Interviewer: How does a binder grip a small helical surface where greasy side chains lie among charges and exposed backbone?

Designer: It has to cover the nonpolar parts without stranding polar groups away from water. Here a nanobody faces an AlpA family transcriptional regulator from Pseudomonadota. Every structure and outcome is computed rather than measured, so changes in binding reflect how a model judges each variant's interface.

Interviewer: The target sequence is: MAQRTDTSTIPDALKNFDSLPDSANVRQSVVQGLVGCSAATVWRMVKRGSLPAPRKLSERVTTWNVGELRKALAE

The starting nanobody is: QVKLQESGGGLVQPGGSLRLSCASSVPIFSLLMMGWYRQAPGKQRELVAGILRLGTILYADSVKGRFTISRDDAKNTVFLQMNSLTTEDTAVYYCNAKSVVDDGFRHYWGQGTQVTVSS

Predicted starting complex, target first:
């Protein structure tokens, strides 16, 4: 039987945020959990400049850079 | 207005331990983040450790494995256990809280407590 790789599902990036490399990218659900705010508030914070703008990894994949999130939270 | 009351700094030998406390005048769940920053002479202030509203923790790389941040929601208090201290940990440590106001961060600062690690 093939050994199962312990690949993180979507929620694990939030639990292990402190161990992610700065080059990693996370999706909106992680950003919402990180700051404890609704999607609408996250986007207003992006518009105001309090959170970094997301990047597109592909046409349909919008992500936030972990290093940029850390800088915003540490500021 | 959020008021922060710090305690626990002091003088210790290398390899020693200290525990910092910071009591908030408001529930921790009402804030985005609480934690500690430090500033050594001639250096910029840096985040040491923070704990976010929903429990996510951040550490500076230089303290991972040696420092532990925790919270007691009933006492509105955040703690920083600092183990295996070195002279490079010498700094003024400031409790900090952040809230979201008008979709931006508002900061609240404690008065600072000196931590000195010296032989």
């Amino acid at each position: 039987m093939a050994q199962r790789t312990d690949t993180s599902t979507i929620p694990d990036a939030l639990k292990n945020f402190d161990s992610l490399p700065d080059s990693a990218n996370v999706r909106q659900s992680v950003v919402q959990g990180l700051v404890g705010c609704s999607a609408a508030t996250v986007w207003r914070m992006v518009k105001r400049g309090s959170l970094p703008a997301p990047r597109k990894l592909s046409e349909r994949v919008t992500t936030w850079n972990v290093g940029e999130l850390r800088k915003a939270l540490a500021e | 207005q959020v008021k922060l009351q710090e305690s626990g700094g002091g003088l210790v030998q290398p390899g020693g331990s200290l525990r910092l406390s910071c009591a908030s005048s408001v529930p921790i769940f009402s804030l985005l983040m609480m934690g500690w920053y430090r500033q050594a002479p001639g250096k910029q202030r840096e985040l040491v450790a923070g704990i976010l509203r929903l429990g996510t923790i951040l550490y500076a790389d230089s303290v991972k494995g040696r420092f532990t941040i925790s919270r007691d929601d009933a006492k509105n208090t955040v703690f920083l256990q600092m183990n295996s201290l070195t002279t490079e940990d010498t700094a003024v440590y400031y409790c900090n809280a952040k809230s979201v106001v008008d979709d931006g961060f508002r900061h609240y600062w404690g008065q600072g407590t000196q931590v000195t690690v010296s032989s």

Numbering is sequential along each chain, with no antibody scheme. Where does the nanobody sit?

Designer: Its CDR1 touches the target's Val35, CDR2 covers the target's Phe17, Asp18 and Leu34, and CDR3 meets the target's Arg44 and Met45. The framework helps hold the target's C-terminal end. Each trial alters the running best, initially this starting nanobody.

Interviewer: Would aspartate 102 to threonine with aspartate 103 to tyrosine, in CDR3, be worth keeping?

Designer: No, predicted binding declines. Position 102 only grazes the target either way. Asp103, however, has a salt bridge to the target's Arg44 and a backbone hydrogen bond to its Ser50, whereas Tyr103 just rests against its Arg48. Losing the charge pair may contribute.

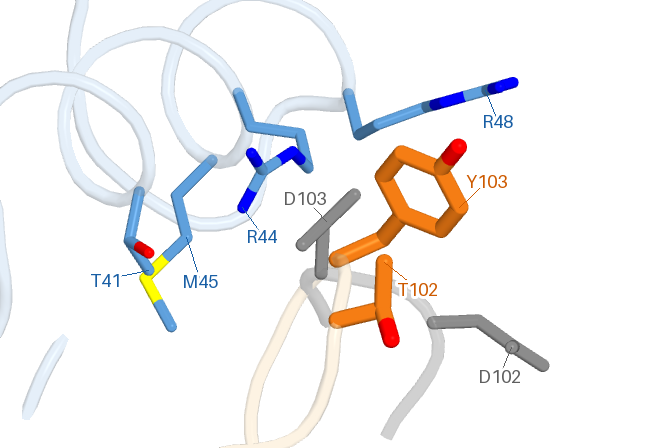
Aspartate 102 to threonine and aspartate 103 to tyrosine near the target's Arg44 and Arg48, with old side chains gray, new ones orange and target residues blue. These views use one predicted model apiece and draw its polar contacts as dashes; the text follows the consensus of the predictions, so the two can differ.

Interviewer: Is binding preserved, improved or reduced by tyrosine 59 to asparagine with valine 100 to isoleucine?

Designer: Improved, in the prediction, and this becomes the running best. In CDR2, Asn59 keeps the backbone hydrogen bond to the target's Asp18 and adds another through its amide. In CDR3, Ile100 lies against the target's Met45 as valine does, with an extra carbon. Either could be responsible.

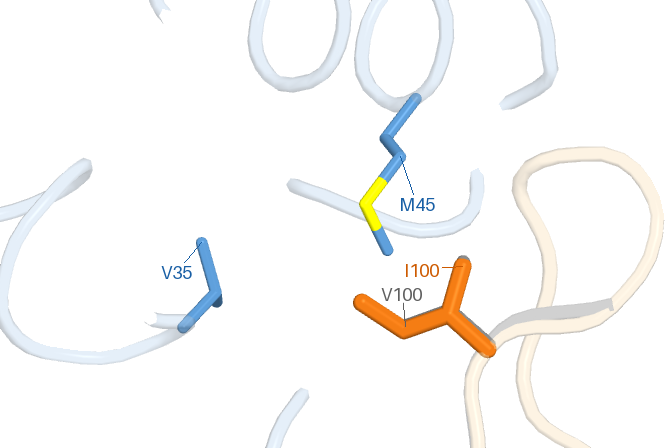
Valine 100 to isoleucine beside the target's Val35 and Met45.

Interviewer: With methionine 33 to isoleucine in CDR1, does the binder hold on any differently?

Designer: Yes, its modelled hold is far weaker. Ile33 presses on the target's Leu73, which methionine only brushes, but the binder's Leu52 loses that leucine and its Arg53 loses the target's Gly36. The stiffer, branched side chain may be displacing CDR2.

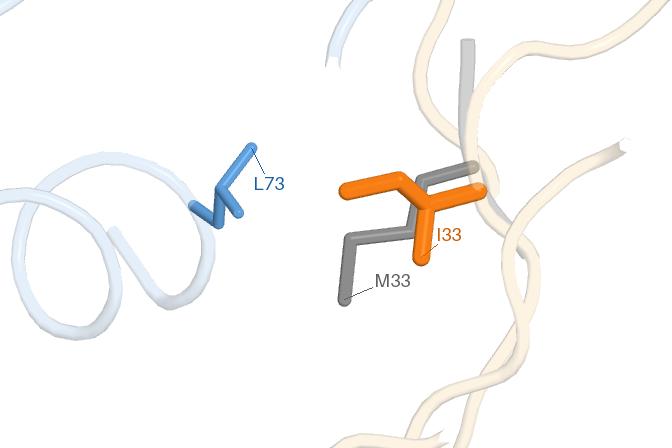
Methionine 33 to isoleucine beside the target's Leu73.

Interviewer: Would methionine 33 to isoleucine be worth adopting together with arginine 53 to glutamine?

Designer: No, computed binding falls sharply. Arg53 hydrogen-bonds to the backbone of the target's Gly36, while Gln53 finds no lasting partner. Since Ile33 alone causes a large drop, glutamine's share is unclear.

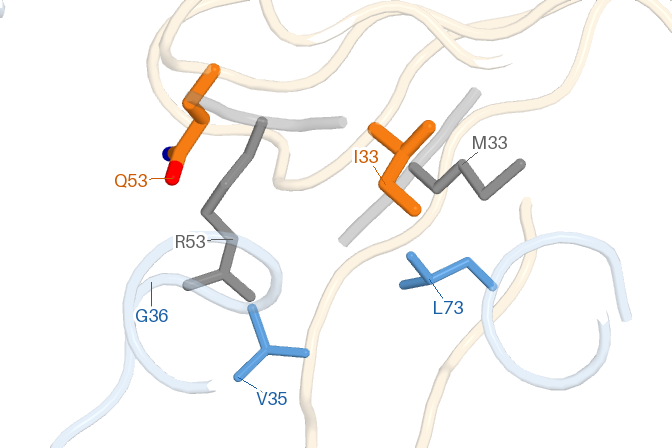
Arginine 53 to glutamine and methionine 33 to isoleucine, with the target's Val35, Gly36 and Leu73.

Interviewer: What happens to binding when methionine 33 to isoleucine comes with glycine 104 to valine?

Designer: It is predicted to be reduced. Val104, like glycine, skims the target's Arg48 and Ser50, and Ile33 again takes the target's Leu73 from the binder's Leu52. A new salt bridge between the binder's Asp103 and the target's Arg48 may soften the loss.

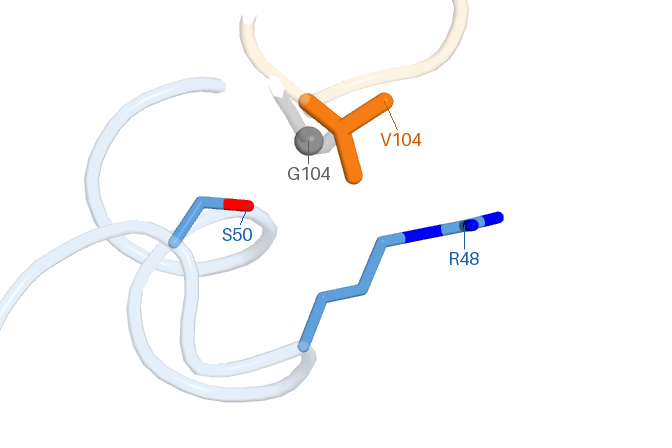
Glycine 104 to valine near the target's Arg48 and Ser50.

Interviewer: Do lysine 98 to tryptophan and glycine 104 to glutamate, both in CDR3, change the grip?

Designer: Yes, the predicted grip is much worse. Lys98 and Gly104 touch the target only lightly, yet the variant cannot be placed with confidence, so there are no reliable contacts to explain the drop.

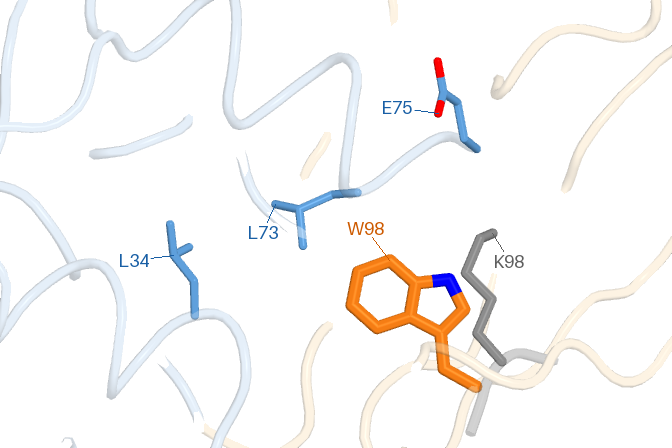
Lysine 98 to tryptophan, with the target's Leu34, Leu73 and Glu75.

Interviewer: Is phenylalanine 105 to glutamate worth keeping?

Designer: Not especially; predicted binding barely changes, so it is left out. Phe105 lies on the target's Met45, while Glu105 forms a salt bridge with its Arg48 and a hydrogen bond with its Ser50. The binder's Asp103 meanwhile loses its bridge to the target's Arg44, so gains and losses seem to cancel.

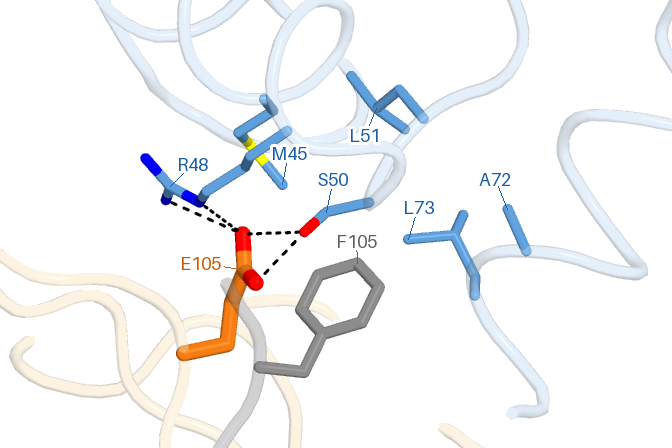
Phenylalanine 105 to glutamate among the target's Met45, Arg48 and Ser50.

Interviewer: How does binding fare after leucine 32 to proline and isoleucine 57 to leucine?

Designer: It is preserved in the model, and the running best stands. Pro32 gives up most of leucine's contact with the target's Val35, but the binder's Ile100 and Phe105 move onto that valine, perhaps compensating. Leu57 sits closer against the target's Asp18 than isoleucine does.

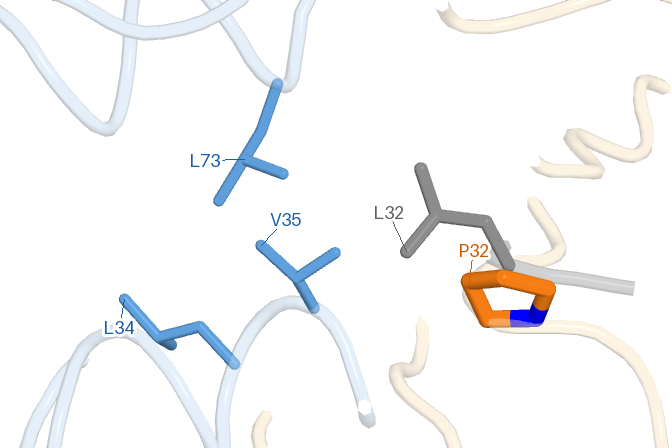
Leucine 32 to proline near the target's Leu34 and Val35.

Interviewer: Does the hold change with methionine 33 to isoleucine plus histidine 107 to arginine?

Designer: Yes, it is expected to loosen. In CDR3, Arg107 keeps histidine's hydrogen bond to the backbone of the target's Glu75 and adds packing there. But Ile33 again meets the target's Leu73 as the binder's Leu52 leaves it, so the familiar CDR2 disturbance is the likelier cause.

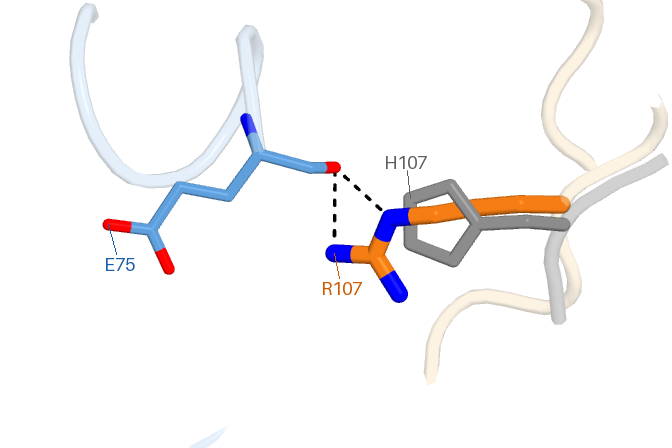
Histidine 107 to arginine beside the target's Glu75.

Interviewer: Would you adopt threonine 56 to aspartate with leucine 58 to isoleucine, in CDR2?

Designer: No, modelled binding declines. Thr56 rests on the target's Leu14, Phe17 and Leu34. Asp56 loses Leu14 and brings a negative charge near the target's Asp18, to which the binder's Asn59 stops hydrogen-bonding. Ile58 trades the target's Phe17 for its Arg70. An acid between greasy residues and another acid is plausibly costly, though it is not tested alone.

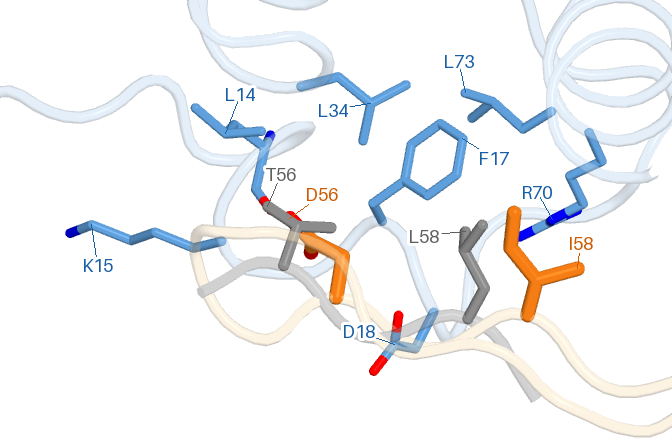
Threonine 56 to aspartate and leucine 58 to isoleucine, with the target's Leu14, Phe17, Asp18, Leu34 and Arg70.

Interviewer: What do isoleucine 100 to tyrosine and glycine 104 to serine do to binding?

Designer: Predicted binding is preserved, and neither is carried forward. Tyr100 keeps the target's Met45 and reaches its Thr41, while Ser104 makes no lasting contact. The ring apparently fits, but the binder's Leu32 loses the target's Val35, which may offset any gain.

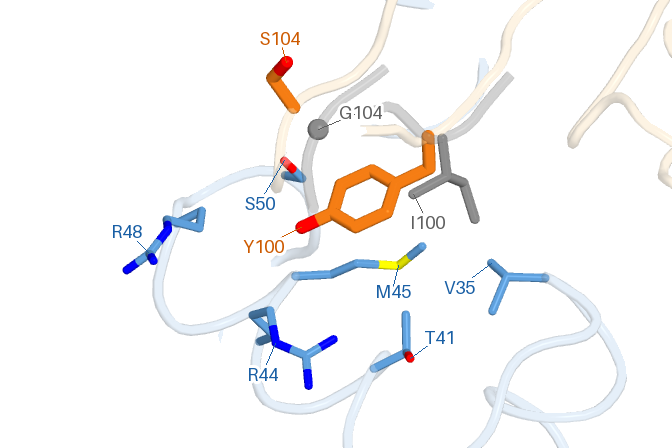
Isoleucine 100 to tyrosine and glycine 104 to serine, with the target's Thr41, Met45 and Arg48.

Interviewer: Does the binder hold differently with glycine 55 to serine and threonine 56 to isoleucine?

Designer: Yes, it is predicted to hold better, making this the running best. Ile56 covers the same target residues as threonine, Leu14, Phe17 and Leu34, with hydrocarbon replacing a hydroxyl, which should suit that patch. Ser55 just brushes the target's Asp18, where glycine makes no stable contact. CDR2 also leaves the target's Gly36, with Leu54 settling on the target's Leu14 and the backbone of Ile57 bonding to its Asp18. The two substitutions cannot be credited separately.

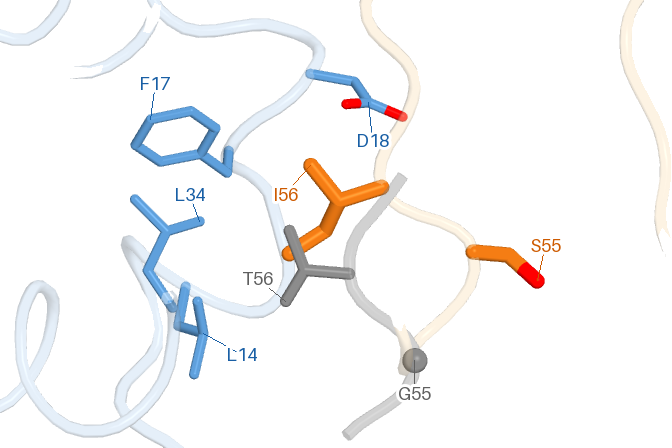
Threonine 56 to isoleucine and glycine 55 to serine, with the target's Leu14, Phe17, Asp18 and Leu34.

Interviewer: Are isoleucine 56 to phenylalanine and histidine 107 to lysine worth keeping?

Designer: No, computed binding declines. Phe56 covers the same patch plus the target's Asp18, and Lys107 bonds to the backbone of the target's Glu75, which histidine now only grazes. However, the binder's Leu54 loses the target's Leu14, and its Leu52 loses the target's Leu73. The ring may crowd its neighbors.

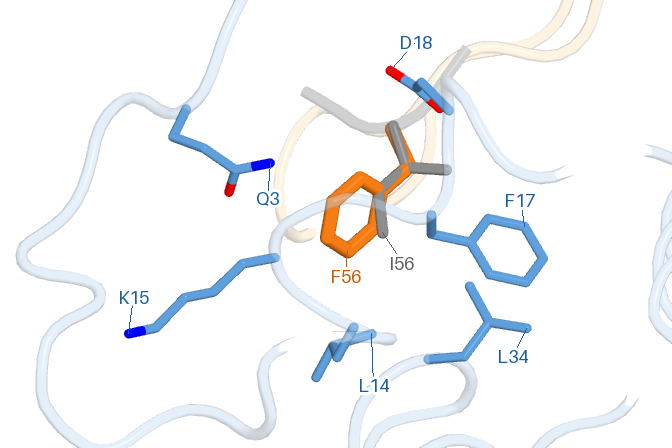
Isoleucine 56 to phenylalanine against the target's Leu14, Phe17, Asp18 and Leu34.

Interviewer: Is binding preserved, improved or reduced by leucine 52 to phenylalanine with phenylalanine 105 to tyrosine?

Designer: Reduced, according to the model. Leu52 spans the target's Leu34 and Leu73, while Phe52 keeps only Leu73. Tyr105 stays on the target's Met45 but exchanges its Leu73 for a hydrogen bond to its Ser50 backbone. The binder's Met33 also loses that leucine, so thinner nonpolar packing may be the cost.

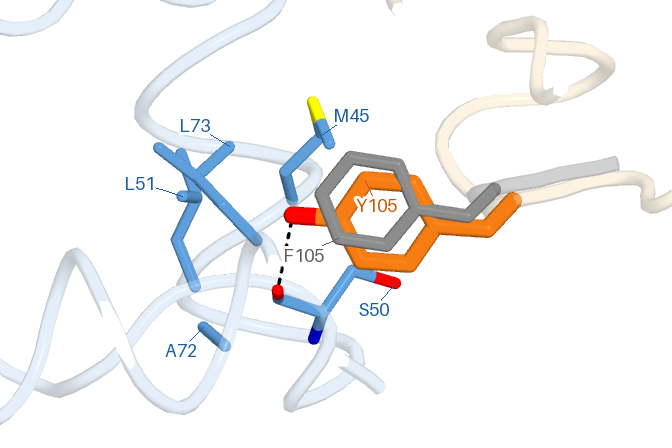
Phenylalanine 105 to tyrosine near the target's Met45, Ser50 and Leu73.

Interviewer: Do lysine 98 to tyrosine and phenylalanine 105 to proline alter the hold?

Designer: Yes, the predicted hold weakens greatly. Tyr98 leans on the target's Leu73, which lysine hardly reaches, while Pro105 abandons the target's Met45 and Leu73 for its Ser50. The whole binder shifts, and its framework Tyr37 loses a hydrogen bond to the target's Glu75 backbone. Either added bulk or proline's rigid backbone could be reshaping CDR3.

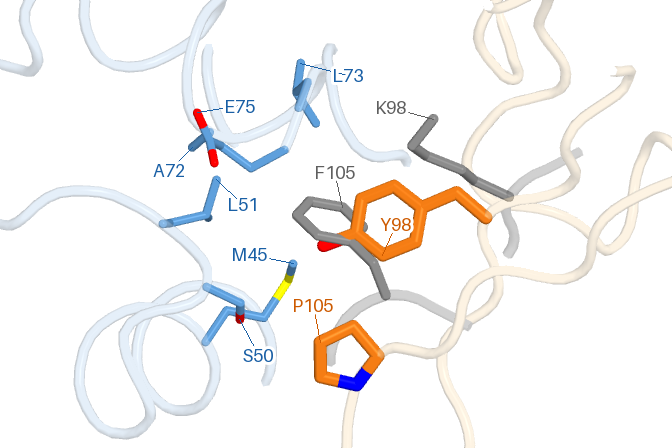
Phenylalanine 105 to proline and lysine 98 to tyrosine, with the target's Met45, Ser50, Leu73 and Glu75.

Interviewer: Would isoleucine 57 to threonine be worth adopting?

Designer: Yes, predicted binding improves, and it joins the running best. Thr57 retains the backbone hydrogen bond to the target's Asp18 and adds one through its hydroxyl. Threonine is branched like isoleucine, so it probably preserves the local shape while giving the acid a polar partner.

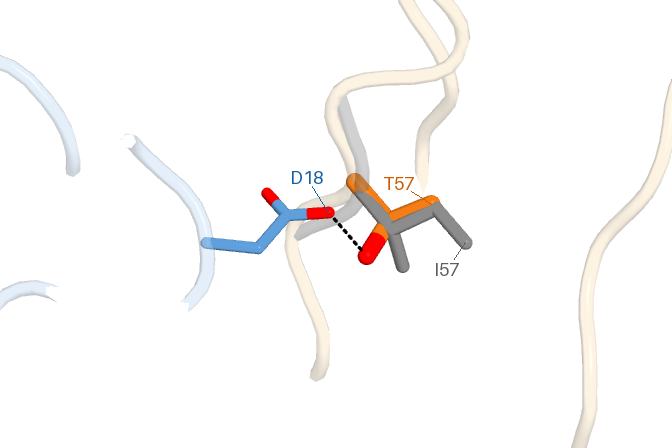
Isoleucine 57 to threonine beside the target's Asp18.

Interviewer: How does binding respond to leucine 52 to asparagine?

Designer: It is preserved in the prediction, so leucine stays. Asn52 replaces packing on the target's Leu34 and Leu73 with hydrogen bonds to the backbone of its Gly33 and Leu34. These appear to compensate, so losing this position's contact with Leu73 need not be harmful in itself.

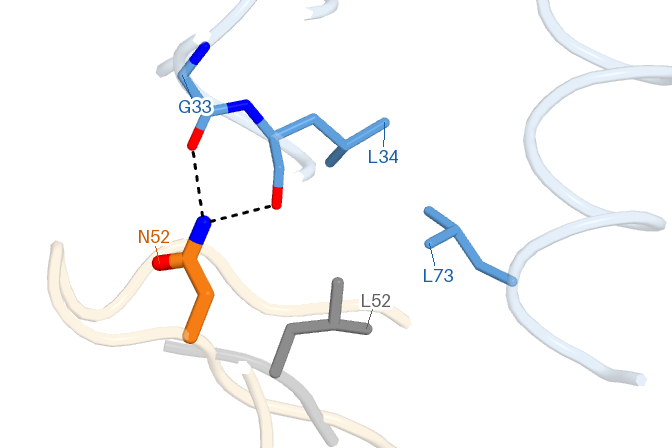
Leucine 52 to asparagine, with the target's Gly33, Leu34 and Leu73.

Interviewer: Does asparagine 59 to tyrosine, restoring the original residue, change the grip?

Designer: Not really; modelled binding is about the same, and asparagine stays. Neither residue now has a lasting contact with the target. The binder's Thr57 seems to have taken over at the target's Asp18.

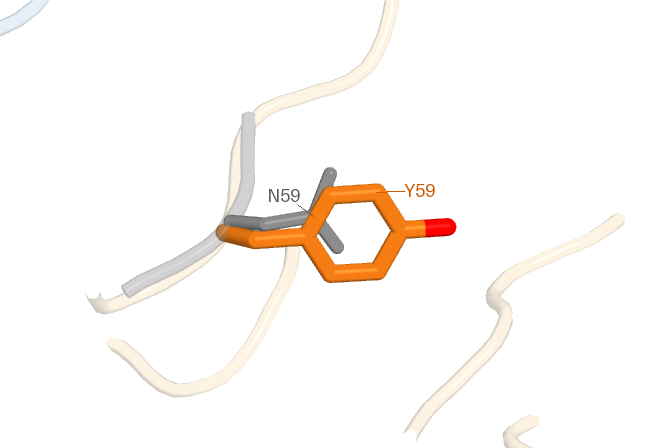
Asparagine 59 to tyrosine, with no target residue close enough to be drawn.

Interviewer: Which design comes out best overall?

Designer: The one carrying glycine 55 to serine, threonine 56 to isoleucine, isoleucine 57 to threonine, tyrosine 59 to asparagine and valine 100 to isoleucine. It is predicted to bind far better than the start, with a confidently modelled interface.

Its sequence is: QVKLQESGGGLVQPGGSLRLSCASSVPIFSLLMMGWYRQAPGKQRELVAGILRLSITLNADSVKGRFTISRDDAKNTVFLQMNSLTTEDTAVYYCNAKSIVDDGFRHYWGQGTQVTVSS

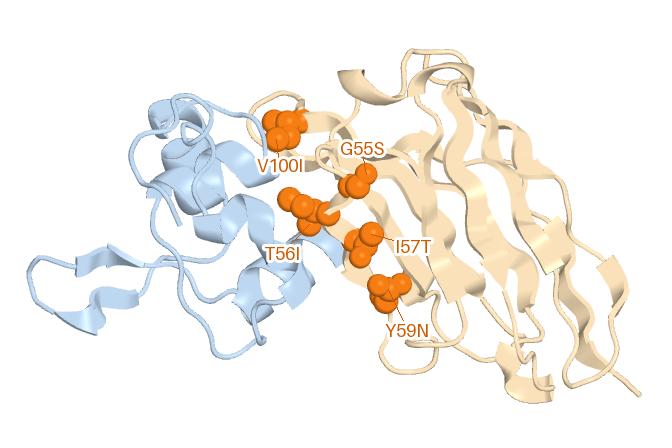
The whole final complex, with the target pale blue, the binder pale orange and side chains that differ from the start as orange spheres.

Interviewer: So what does this target want from a binder?

Designer: The predictions favor a nonpolar core with polar partners at its edges. In CDR2, that means aliphatic side chains at 54 and 56 over the target's patch of Leu14, Phe17 and Leu34, then a small hydrogen-bond donor at 57 for its Asp18. The binder's Met33, Leu52, Leu58 and Phe105 surround the target's Leu73, Ile100 covers its Val35, Cys37 and Met45, Asp103 pairs with its Arg44, and Tyr37 holds its C-terminal backbone. Positions 52 and 105 tolerate polar residues that find partners.

The predictions argue most directly against isoleucine at 33. They also disfavor aspartate or phenylalanine at 56, aromatics at 98, tyrosine at 103, phenylalanine at 52 and proline at 105, though each appears only alongside another substitution. A new contact is best judged together with whatever its neighbors lose.